Client: The target is endoribonuclease YbeY from Bacillota: MNDVKIYFENETDTTIDAAILDNMKRVIEKTVAEEYDGRSFEVSVTIVTNDKIRALNAEYRGKDAPTDVLSFPMDEFDDTSHVEPLGDVVISIERAKKQAEEYGHSLMRELCFLTAHSTLHLLGYDHENGDEERLIMEQKQEDILKSLNITRDI

The starting minibinder is: QSRFPRRRRFKVYFRRDGVDYKLDFIYDRITDEVEFLYAPDDEDIVDTGLKFFRRYFRRYLREYQ

Consultant: All structures and binding outcomes here are computed predictions, not measurements.

Client: What does the first trial, Y56I in the binder's helix, do?

Consultant: Predicted affinity is lower, so the starting design remains the template. An aromatic ring gives way to a smaller, branched side chain, but neither version is placed reliably on the target, so contacts cannot explain the result.

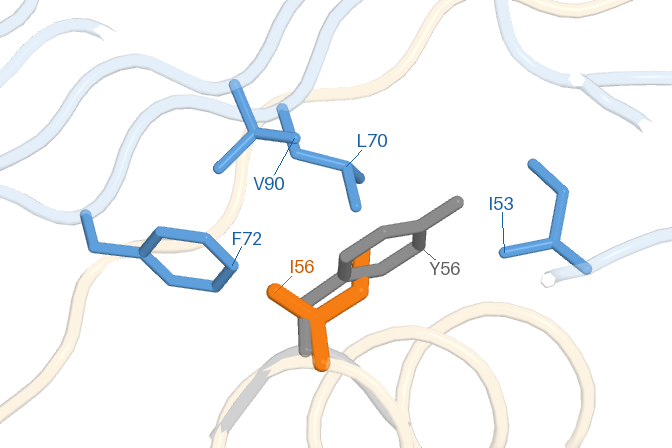
Y56I near target Ile53, Leu70, Phe72 and Val90, with the old binder overlaid on the new pose, the old side chain gray, the new orange and target residues blue. Throughout, dashed lines are the polar contacts of just the one model drawn; the description keeps to bonds found in a majority of the models.

Client: And Y60Q, a turn further along?

Consultant: It is predicted to destabilize the complex and is dropped. Glutamine removes aromatic surface, though the docking is again too uncertain to interpret.

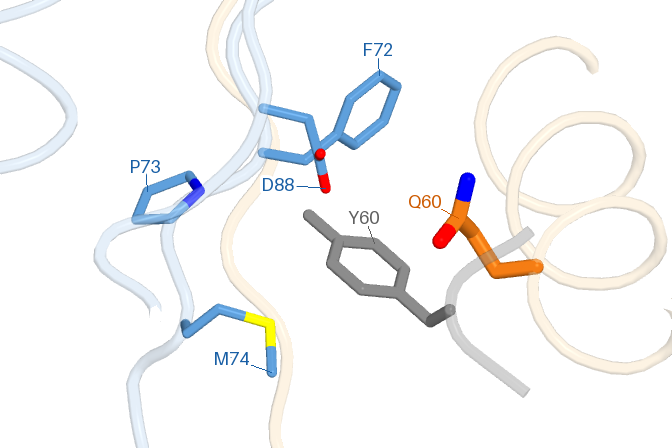
Y60Q near target Phe72, Pro73, Met74 and Asp88.

Client: What about K51F, in the same helix?

Consultant: Predicted affinity is higher, and this becomes the template. The binder now has a credible placement, with its Phe51 against target Leu56 and Tyr60. A ring probably suits those hydrophobic neighbors better than a charged lysine does.

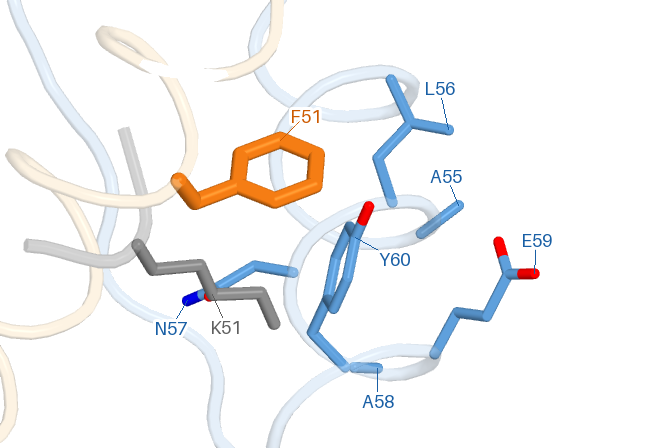
K51F near target Leu56, Asn57, Glu59 and Tyr60.

Client: How does R16L, in the first strand, fare?

Consultant: It lowers predicted affinity and is not kept. Binder Arg16 only grazes the target from Ala65 to Asp68, yet with leucine the docking becomes uncertain. Such light contacts offer little explanation.

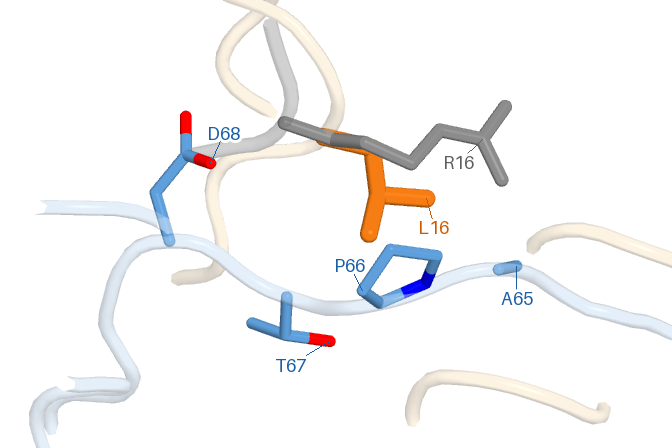
R16L beside target Ala65, Pro66, Thr67 and Asp68.

Client: What about F14Y, on that strand?

Consultant: This mutation is predicted to stabilize the complex and joins the template. Binder Tyr14 keeps the ring's packing against target Thr67 and Leu70 and adds a hydrogen bond to Thr67, a likely source of the gain. Binder Asp17 also loses a repulsive approach to target Asp68.

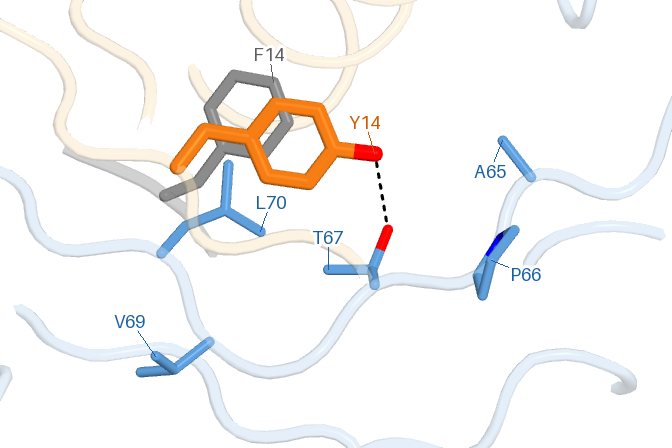
F14Y near target Thr67, Val69 and Leu70.

Client: What happens with D20L, in the second strand?

Consultant: Predicted affinity is far lower, so the binder keeps Asp20. It hydrogen-bonds to target His117 and rests against His127. Leucine's side chain cannot make that bond, which may be why the variant has no dependable placement.

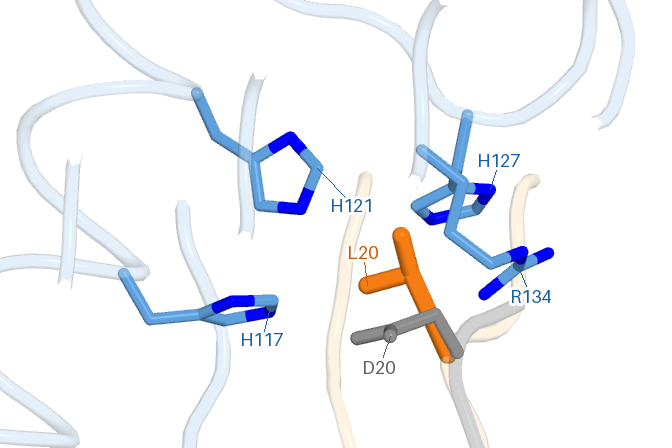
D20L overlaid on the earlier pose, near target His117, His121, His127 and Arg134.

Client: And R16H?

Consultant: Predicted affinity is about the same, and the template stands. Binder Arg16 now lies against target Pro66. Histidine also reaches target Ala65 and hydrogen-bonds to the Pro66 backbone, while binder Phe4 leaves target Phe77, with no net benefit.

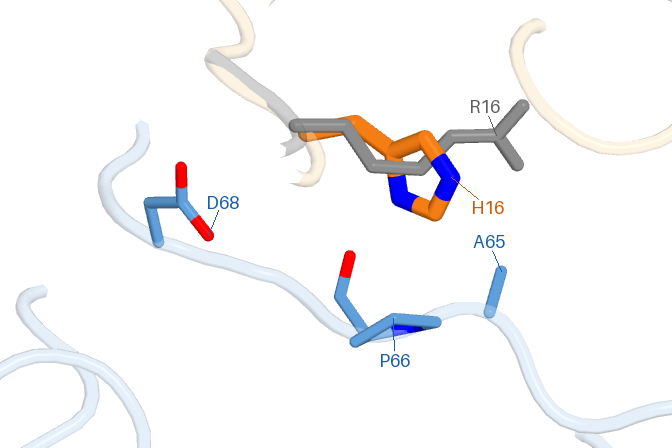
R16H beside target Ala65, Pro66 and Asp68.

Client: What does R15P do next door?

Consultant: It is predicted to destabilize the complex greatly and is discarded. Binder Arg15 makes backbone hydrogen bonds with target Asp68 and Val69, forms a salt bridge to Asp68, and contacts Phe113 and His117. With proline, no reliable arrangement emerges. Lacking both the charge and a backbone amide hydrogen, it probably disrupts the salt bridge and strand pairing together.

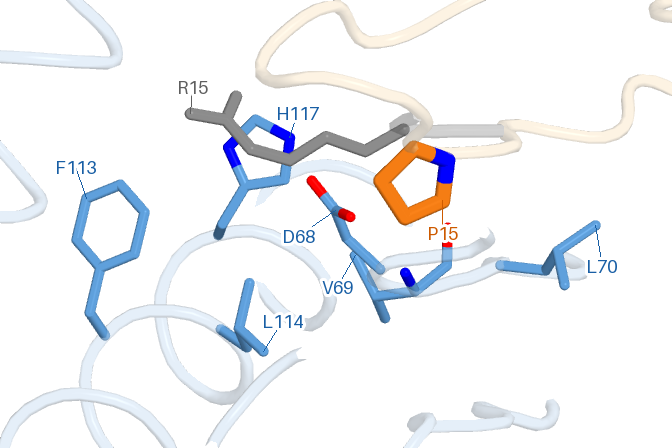
R15P overlaid on the earlier pose, near target Asp68, Val69, Phe113 and His117.

Client: How about Q1M, at the binder's N terminus?

Consultant: Predicted affinity hardly moves, so the template is unchanged. Neither residue holds a lasting contact with the target, and the contact shifts elsewhere bring no evident advantage.

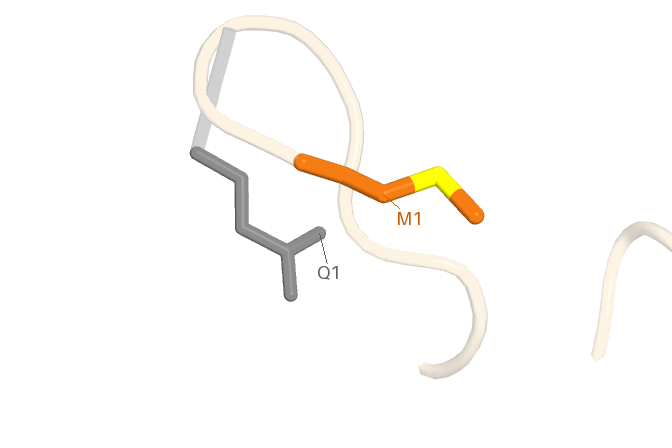
Q1M, with no target residue close enough to draw.

Client: What comes of the R16I trial?

Consultant: Predicted affinity is lower, and arginine stays. Where it rests against target Pro66, isoleucine only brushes that region. Binder Tyr14 loses its hydrogen bond and packing with target Thr67, and binder Asp17 again approaches the like-charged target Asp68. The hydrophobic replacement may unsettle its neighbors.

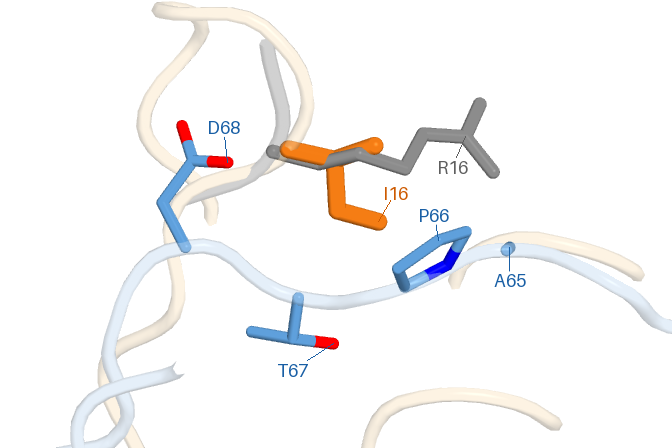
R16I beside target Ala65, Pro66, Thr67 and Asp68.

Client: And D20N?

Consultant: It leaves predicted affinity essentially level and is not adopted. Asparagine preserves the hydrogen bond to target His117 and the contact with His127. Taken with D20L, this suggests that hydrogen bonding matters more here than negative charge.

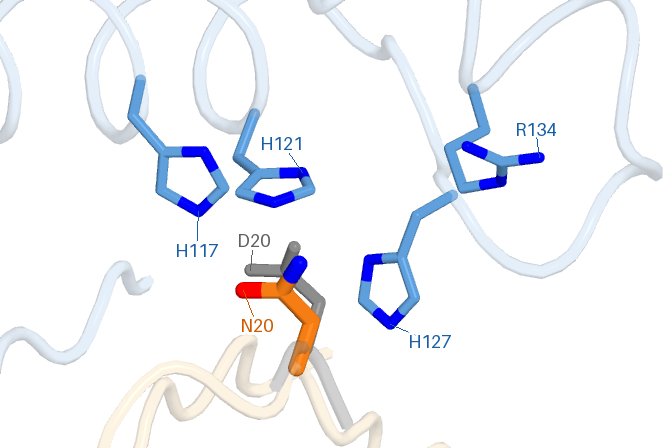
D20N near target His117, His121, His127 and Arg134.

Client: What about Y13F, in the first strand?

Consultant: There is little change in predicted affinity, so the binder retains Tyr13. Phenylalanine loses the hydrogen bond to target Asp126 but keeps the backbone pairing with Ser71 and the packing against Pro73, His121 and Asp126. This hydroxyl appears dispensable.

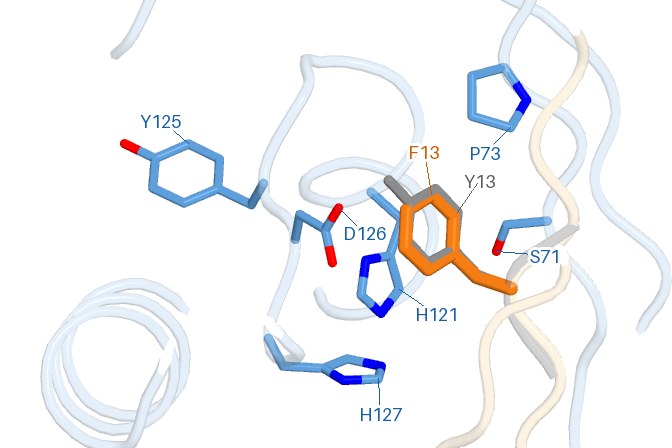
Y13F near target Ser71, Pro73, His121 and Asp126.

Client: And R9W, earlier in that strand?

Consultant: Predicted affinity is similar, and the mutation is left out. Binder Arg9 has no consistent partner, and tryptophan only skims target Asp75, so its large ring apparently finds little to cover.

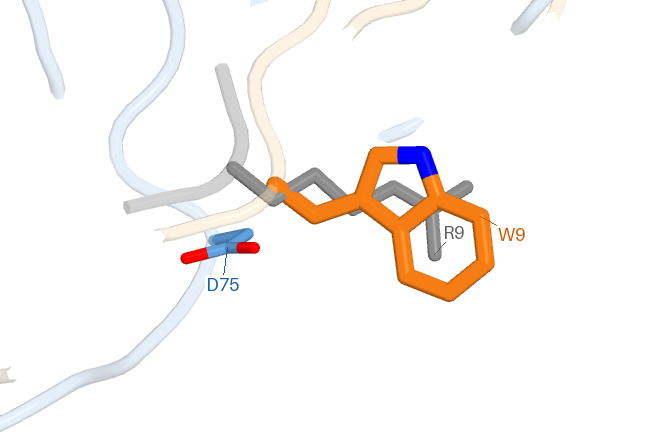
R9W near target Asp75.

Client: What does Y56I do on the current template?

Consultant: Predicted affinity is far higher, making this the new template. Binder Tyr56 hydrogen-bonds to target Glu11 and contacts Thr46, Val48 and Val90, whereas isoleucine sits against target Phe72 and Asp88. Binder Arg8 and Phe10 gain contacts with target Met74 as binder Phe57 loses its own, and binder Phe52 reaches target Leu56.

The smaller side chain may let the helix settle better. Since the same mutation lowers predicted affinity in the starting design, its benefit seems to depend on K51F, F14Y or both.

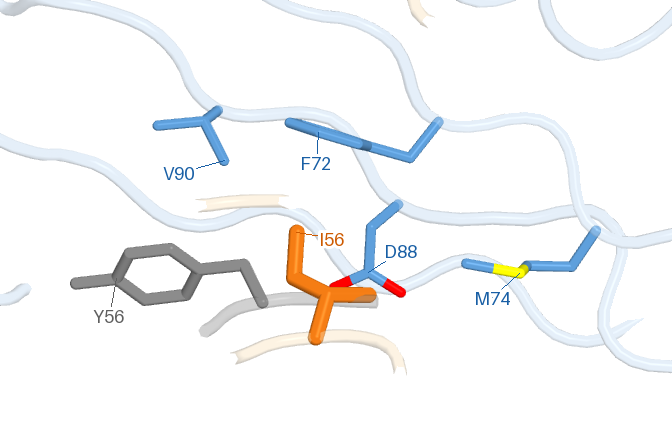
Y56I with the old binder overlaid on the new pose, near target Phe72, Met74, Asp88 and Val90.

Client: How does E43R, early in the helix, compare?

Consultant: It is predicted neither to stabilize nor to destabilize the complex appreciably, so the template stays. The salt bridge to target Arg61 gives way to neighboring positive charges, perhaps offset by new packing and a backbone hydrogen bond with that residue.

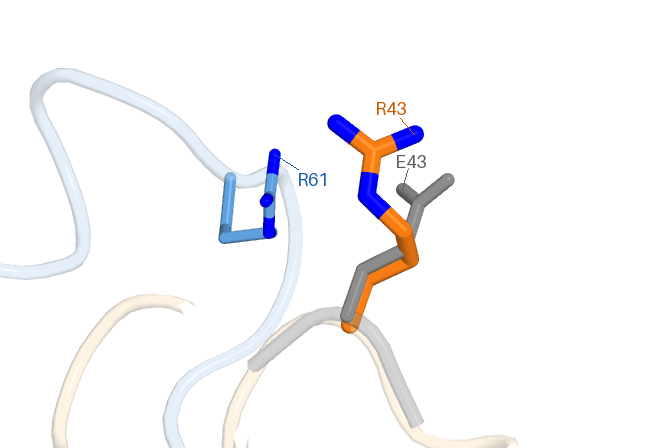
E43R beside target Arg61.

Client: And K22D, in the second strand?

Consultant: Predicted affinity is roughly unchanged, and lysine is retained. Binder Lys22 forms salt bridges with target Asp126 and Glu128, while aspartate puts a negative charge beside both. A new bridge from binder Lys11 to target Glu128 may compensate, but binder Arg15 also loses its bridge to target Asp68, so the contacts do not fully explain the tolerance.

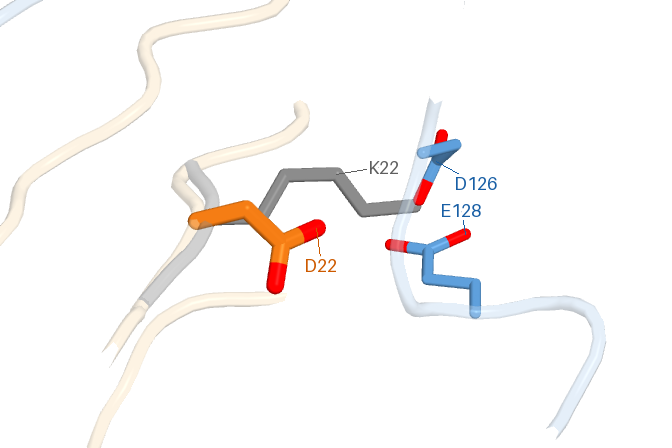
K22D beside target Asp126 and Glu128.

Client: Which design is best overall?

Consultant: The one carrying F14Y+K51F+Y56I, with far higher predicted affinity than the start: QSRFPRRRRFKVYYRRDGVDYKLDFIYDRITDEVEFLYAPDDEDIVDTGLFFFRRIFRRYLREYQ

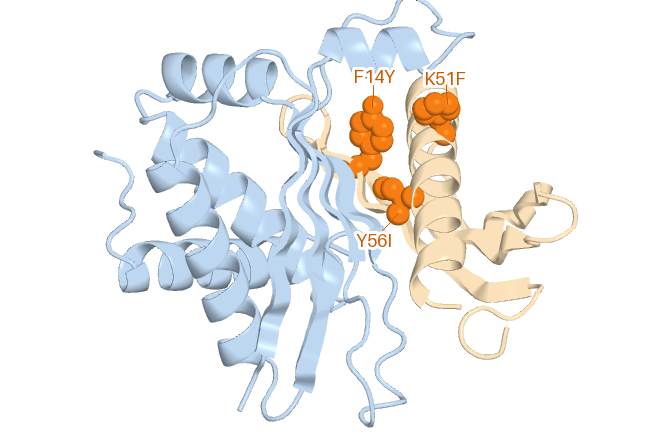
The final complex, with the target pale blue, the binder pale orange and the F14Y+K51F+Y56I side chains as orange spheres.

Client: What does this target want from a binder?

Consultant: The predictions favor a strand that pairs with the target backbone at Asp68, Val69 and Ser71, through binder Arg15 and Tyr13. On the binder, either tyrosine or phenylalanine serves at position 13, tyrosine is preferred at 14, and arginine or histidine suits 16. Position 20 favors a small hydrogen-bonding side chain, aspartate or asparagine, facing target His117.

They also favor a hydrophobic helix face, with binder Phe51 on target Leu56 and, once Phe51 and Tyr14 are present, binder Ile56 on target Phe72. Binder Phe52, Phe53 and Tyr60 extend the modelled packing around target Phe72 and Met74, though no trial isolates their contribution in this arrangement.

Reversing the charge at binder position 43 or 22 makes little predicted difference, as do the mutations at 1 and 9. The choices to avoid, by these predictions, are proline at 15, leucine or isoleucine at 16, and leucine at 20.